# A minibinder at the surface of a GyrI-like protein

The starting design was a 71-residue helical minibinder, set against a GyrI-like small molecule binding domain-containing protein from Bacteroidota. None of these binders was made or assayed; their structures and binding effects are all predictions.

Target sequence: MEIKTHHFAQDLTVYCKKAESFPMGVKAAFQYMHSLVEFDPDRMQLGLSKILPDGGMDYWAGSQELREGEFQRHNLETLTVPAGDYQYVSVKGYMENIPSIGEAFTYLLKHVHHKEHPLGIEWYVSMEEVWCMLRLA

Starting binder: MTLKEELLALLEEFAPDEPGASAMITPYVNGIRQSDDKKEQSELAKVIAKVMSKRSPEFKRRFEEIMKKHQ

The two are predicted to dock like this:
Amino acid sequence: MEIKTHHFAQDLTVYCKKAESFPMGVKAAFQYMHSLVEFDPDRMQLGLSKILPDGGMDYWAGSQELREGEFQRHNLETLTVPAGDYQYVSVKGYMENIPSIGEAFTYLLKHVHHKEHPLGIEWYVSMEEVWCMLRLA
Amino acid sequence: MTLKEELLALLEEFAPDEPGASAMITPYVNGIRQSDDKKEQSELAKVIAKVMSKRSPEFKRRFEEIMKKHQ
């Protein structure tokens, strides 16, 4: 897998809904998020994750605001993706190869010099491509 | 059943629980739900179907049946 670098010039505020369970609760979390706003194909969708000590996972369905206040007025939790340098793997065809996202994060956790307890970022660039990202320490 | 009703029922039946498919399929499902335009519903559904049909031959078969029925 090829590791690439991406720089966020500014903090990214991600409006999110925590999934009640992983992976079984993830669909409902995204459904809730999308019930609050109008459809827009340019709206970025993110998955945000933290691995628990027991090997389980906390997962948040995340999205961006395209119009001021559209998510904020619903008192959604936010997570911040801090400005700075990130390393990522571009995964293509992830919908046909479900393990590929997990495999990408396993690789990143081994090879990226990341913070203790990193936030896993899935940036869904298109139907065919996702960036699996960790922040550099 | 209308085209919208059949599309939404099929998409809910095959709705994946894993992150990637949930993240990208759900906005398009919502777009179909919000639409009163049969052509727009079809166009959004075809975007989803290109990917979902690679995942499931059963989805592909049933999607094609719905689309043929409502031509």

The binder's second helix lay across the target. At its beginning, binder P19 and A23 met the target's aromatic F22, F30, Y59 and Y124; farther along, the helix passed target H34 and the loop holding F39. The second and third helices both leaned on target M95 and M127. Mutations always refer to the binder, and their contact partners to the target.

## 1. E18L/Y28E/R55F

Binder E18, in a loop, rested on target I98, Y28 on F39 and M127, and R55 on M95, whose backbone it hydrogen-bonded. Computed binding went down sharply. No reliable pose emerged, so the loss could not be traced to any one mutation.

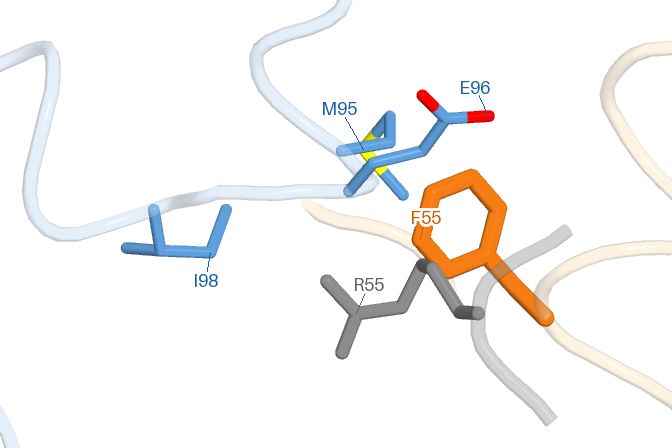
R55F beside target M95, E96 and I98, with the old side chain gray, the new one orange and target residues blue. Only one of the repeated predictions is pictured each time, with dashes for its possible hydrogen bonds; the text counts only contacts that most of the models share.

## 2. M24Q

In the second helix, M24 touched target Q45, M95, Y124, S126 and M127. Glutamine was predicted to strengthen binding, and this design became the running best. It stayed against M95, Y124 and M127 while hydrogen-bonding to Y94 and the S126 backbone. An amide of similar length probably suited this partly polar site better than methionine.

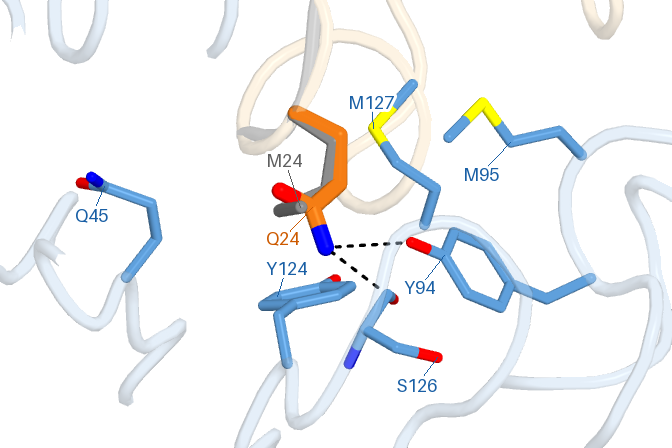
M24Q among target Q45, Y94, M95, Y124, S126 and M127.

## 3. R55L

From the third helix, R55 lay against target M95 and hydrogen-bonded to its backbone. With leucine, computed binding went down, and arginine was retained. L55 touched M95 and E96, but the hydrogen bond disappeared, as did binder K54's salt bridge to E96. Nonpolar contact apparently could not replace these polar links.

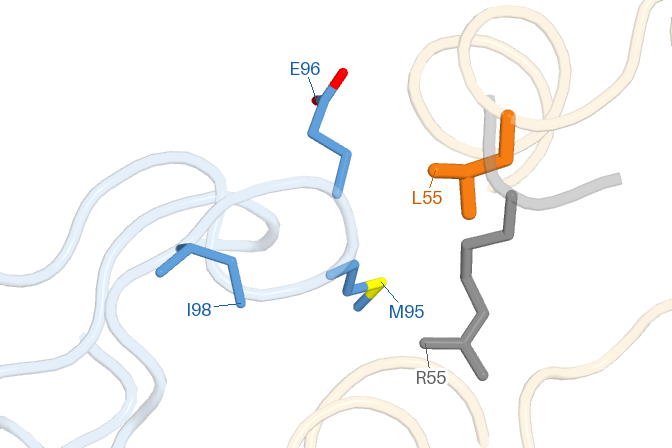
R55L near target M95, E96 and I98.

## 4. A23E/Q24M

Binder A23 sat against target F30 and Y124, while Q24 bonded to Y94 and S126. The pair was predicted to weaken binding greatly and was dropped. M24 recovered its original contacts. E23 hydrogen-bonded to Y59 and Y124 but approached target E122, so repulsion between carboxylates likely added to the cost of losing glutamine.

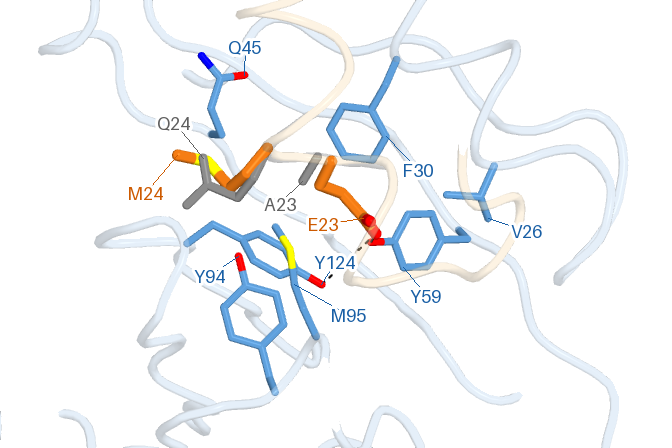
A23E/Q24M amid target F30, Y59, Y94, M95 and Y124.

## 5. P27F

Midway along the second helix, P27 contacted target H34, F39 and Q45. Computed binding was essentially unchanged, and the running best kept proline. F27 reached farther, to D40 and R43, and its backbone bonded to H34. Those gains may have been offset elsewhere: binder S22 and T26 left target F30, and Q24 lost its bond to Y94.

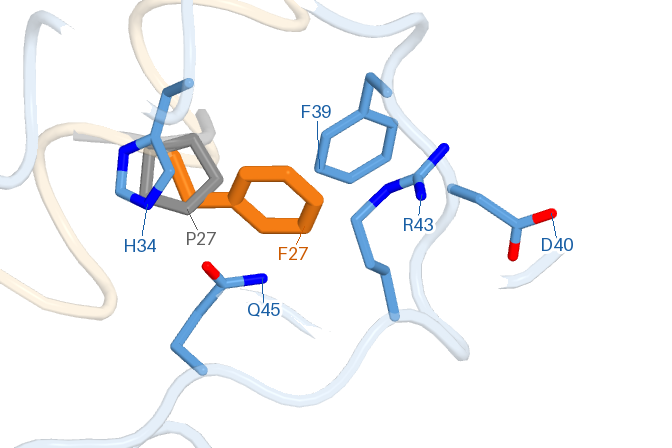
P27F with target H34, F39, D40, R43 and Q45.

## 6. A21L

Early in the second helix, A21 nestled against target M95. Leucine sent computed binding down steeply and was discarded. It only grazed Y94, and both it and binder I25 lost contact with M95, suggesting that the larger side chain did not fit where a methyl group had.

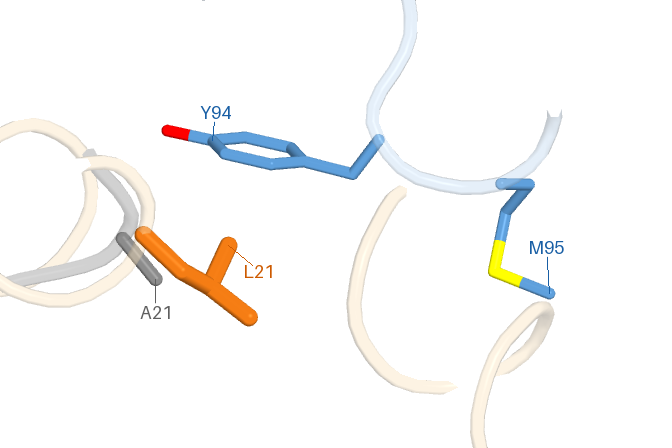
A21L beside target Y94 and M95.

## 7. Q24W/Y28I

Binder Q24 hydrogen-bonded to target Y94 and S126, and Y28 leaned on F39. Together these mutations were predicted to weaken binding severely, leaving no dependable pose. Tryptophan may have crowded the glutamine's site, though its effect could not be separated from isoleucine's.

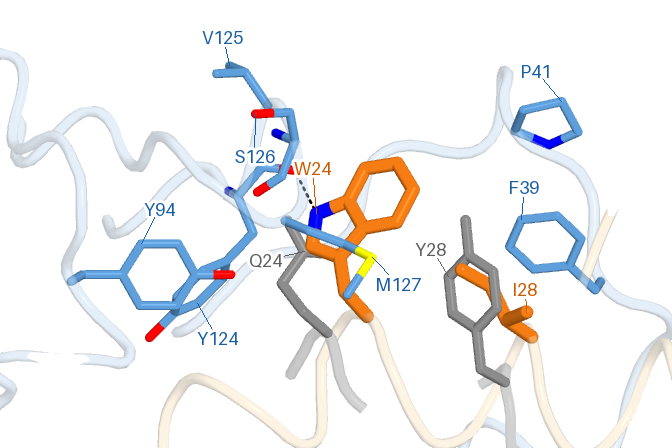
Q24W/Y28I with target F39, Y94, Y124, S126 and M127.

## 8. Q34L

Toward the end of the second helix, Q34 hydrogen-bonded to the backbone of target V37 and F39. Computed binding went far down, so glutamine stayed. L34 found no lasting contact. The likely cause was that a hydrocarbon side chain could not satisfy the loop's exposed backbone groups.

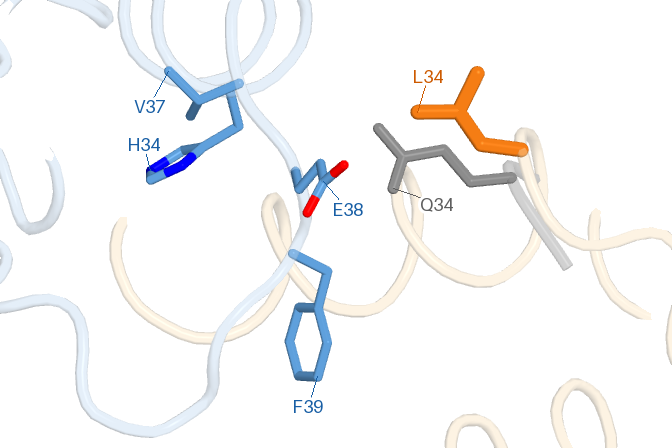
Q34L alongside target H34, V37, E38 and F39.

## 9. D17W/S22Y/N30V

Binder loop residue D17 skimmed the target around K27, S22 touched K27 and F30, and N30 bonded to the H34 backbone. A large weakening of binding was predicted. The binder could not be placed with confidence, so added bulk and a missing hydrogen bond remained only possible explanations.

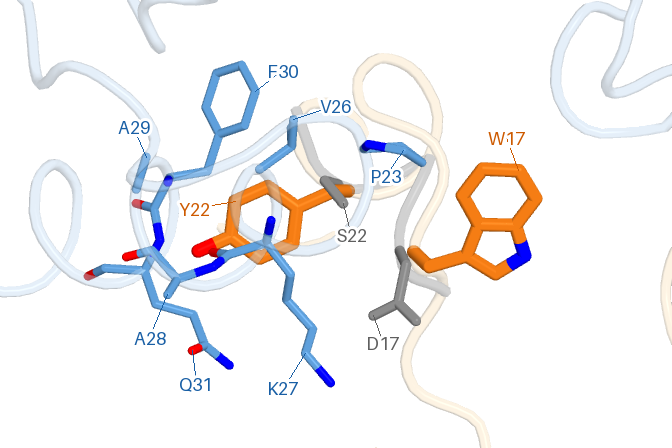
D17W and S22Y laid onto the earlier design's pose, near target P23, V26, K27 and F30.

## 10. E12K/Y28R/Q34M

E12, in the first helix, brushed target Q31; Y28 touched F39, and Q34 held the V37 and F39 backbone. Computed binding went down heavily, and no mutation was kept. R28 lay against F39 and M127, whereas K12 and M34 had no stable partners. Losing the amide at position 34 plausibly contributed, as in trial 8.

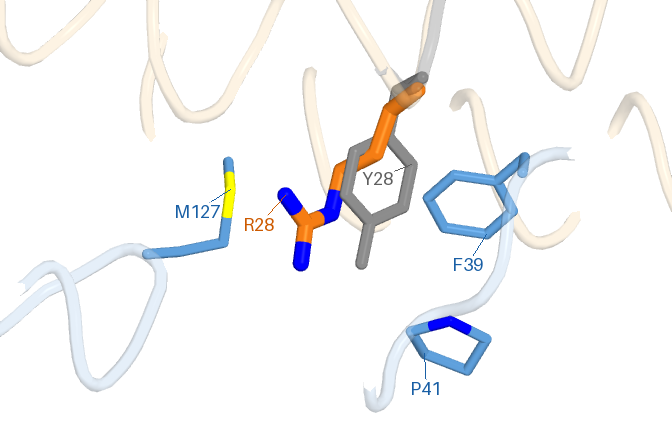
Y28R near target F39, P41 and M127.

## 11. P27F/N30E

Binder P27 touched target H34, F39 and Q45, and N30 bonded to the H34 backbone. Computed binding went up, and both mutations joined M24Q in the running best. F27 again extended to D40 and R43, while E30 gave up the backbone bond and lay against H34 and S35. Binder Q24 again lost its bond to Y94. Because P27F alone had been neutral, the gain seemed to require N30E, by itself or together with the ring.

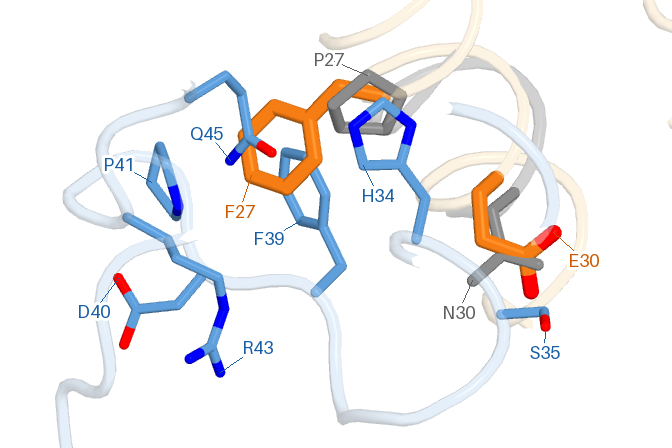
P27F/N30E with target H34, S35, F39, D40, R43 and Q45.

## 12. E12D/A21L/V51P

Binder E12 had no persistent partner, A21 touched target M95, and V51 met M95 and M127. The combination was predicted to weaken binding drastically and gave no trustworthy pose. A21L had already been costly alone, and proline may also have distorted the third helix.

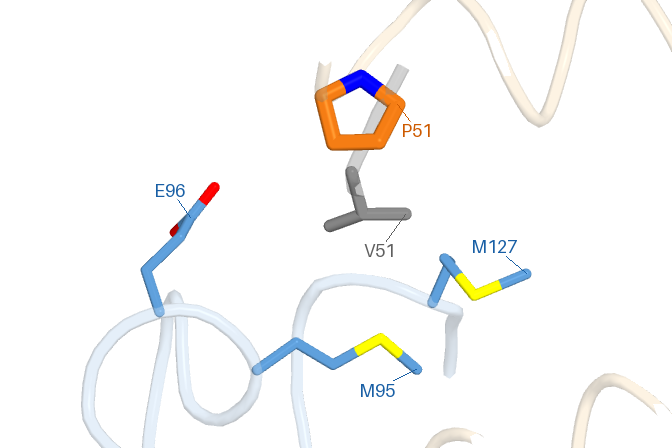
V51P laid onto the earlier design's pose, beside target M95, E96 and M127.

## 13. A21S/I48V

A21 rested on target M95, while I48 in the third helix scarcely reached M127. Computed binding went down markedly, and both mutations were set aside. V48 settled against M127, but S21 only brushed Y94, M95 and I98. A polar hydroxyl may have suited the methionine poorly, although serine was not tried alone.

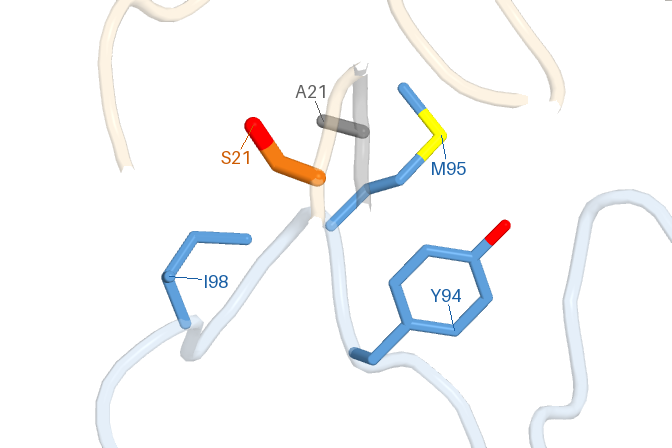
A21S near target Y94, M95 and I98.

## 14. A21V/T26S/Q34R

Binder A21 contacted target M95, T26 touched Q31 and bonded to H34, and Q34 bonded to the V37 and F39 backbone. Much weaker binding was predicted, with the pose unresolved. Positions 21 and 34 had each been sensitive alone, so either could have contributed.

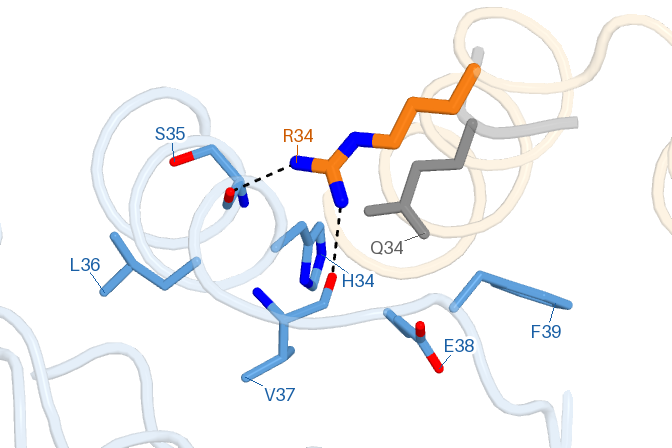
Q34R beside target H34, V37, E38 and F39.

## 15. F27D/R55V

Binder F27 spanned target H34, F39, D40, R43 and Q45, and R55 bonded to the M95 backbone. Computed binding went down, leaving the running best in place. D27 retained only H34 and F39, V55 touched E96 instead of M95, and binder K54 lost its salt bridge to E96. Reduced packing and lost polar links may both have mattered.

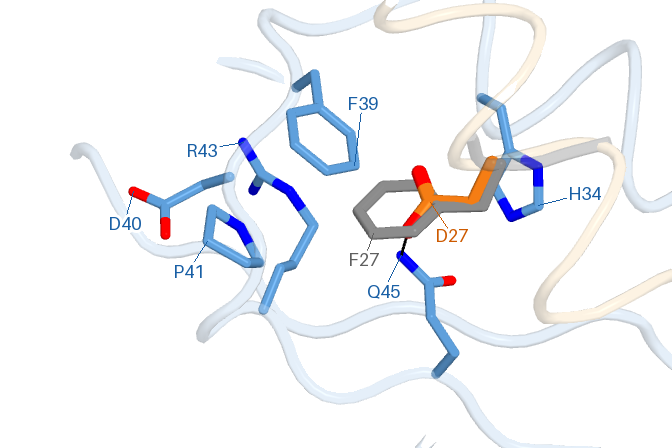
F27D among target H34, F39, D40, R43 and Q45.

## 16. P16L/Y28F

Loop residue P16 grazed target K27, and Y28 rested on F39 and M127. Computed binding held about level, and neither mutation was carried forward. L16 remained peripheral and F28 kept both of tyrosine's partners, suggesting that the hydroxyl added little.

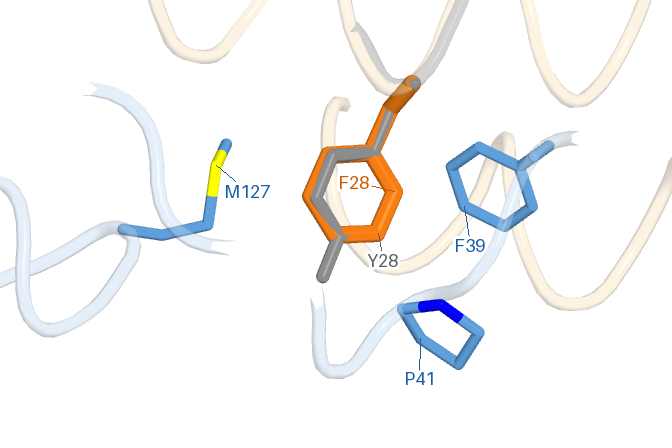
Y28F with target F39, P41 and M127.

## 17. P19E/F27L/Q34P

Binder P19 sat against target F22, P23, V26 and Y59, F27 covered the patch around F39, and Q34 bonded to that loop's backbone. These mutations were predicted to weaken binding substantially, and no convincing pose remained. A charge among nonpolar residues, a smaller side chain at 27 and a helical proline in place of an amide were all plausible causes.

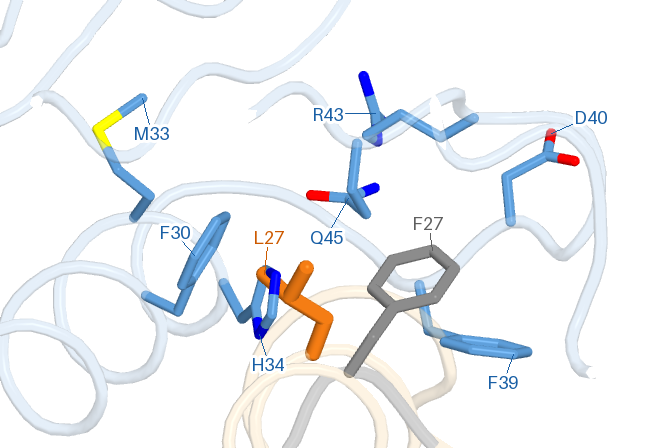
F27L laid onto the earlier design's pose, near target H34, F39, R43 and Q45.

## 18. E12D/E40R/V47R

Binder E12 and E40 lacked steady partners, and V47 lightly touched target M127. Computed binding went up, making this the running best. D12 remained free, while in the third helix R40 grazed F39 and P41 and R47 grazed M127. Binder F27 gained P41, but the contacts did not clearly explain the result. The added positive charge may have complemented acidic target residues such as E38, D40 and E128.

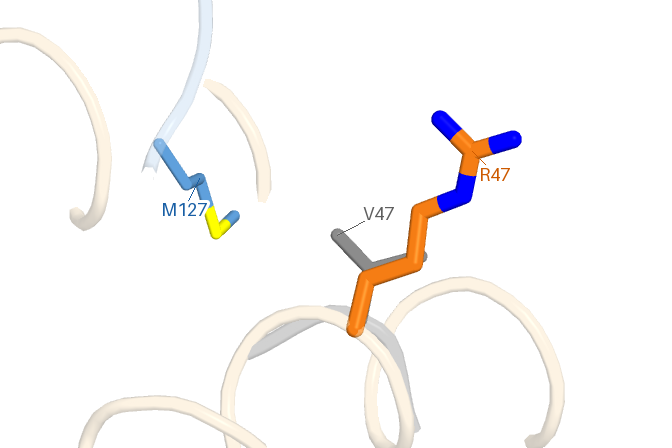
V47R beside target M127.

## The resulting design and the target's preferences

The best design overall carried E12D/M24Q/P27F/N30E/E40R/V47R. It had a confidently modelled interface, and its predicted binding was far stronger than the starting design's.

Final binder: MTLKEELLALLDEFAPDEPGASAQITFYVEGIRQSDDKKRQSELAKRIAKVMSKRSPEFKRRFEEIMKKHQ

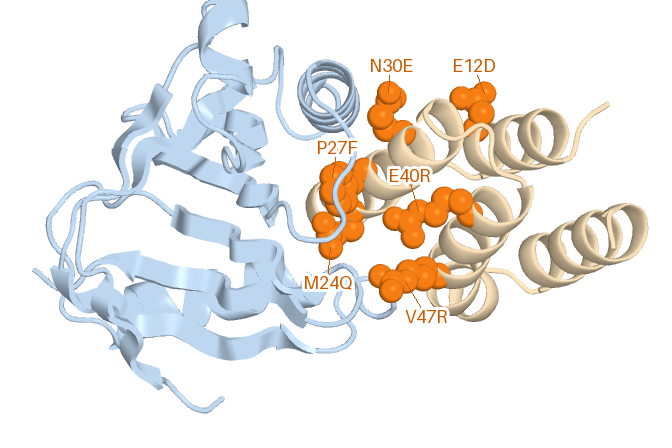
The whole final complex, with the target pale blue, the binder pale orange and side chains that differ from the start as orange spheres.

The predictions favored an interface carried by the binder's second helix. Its beginning called for compact, nonpolar residues: P19 and A23 against the target's aromatic rings, and A21 against M95. Glutamine was favored at 24 and 34, where its amide bonded to target backbone. Between them, an aromatic ring at 28 met F39 and M127, and F27 paired with E30 covered the surface around target H34. In the third helix, the favored design kept V51 on the two target methionines, K54 paired with E96 and R55 bonded to the M95 backbone. Arginines at 40 and 47 were supported only as a group with D12.

The clearest things to avoid, by prediction, were leucine at 21 and leucine in place of the hydrogen-bonding side chains at 34 and 55. Combined mutations also argued, less directly, against serine or valine at 21, an acid at 23 near target E122, great bulk at 24 and proline at 34 or 51.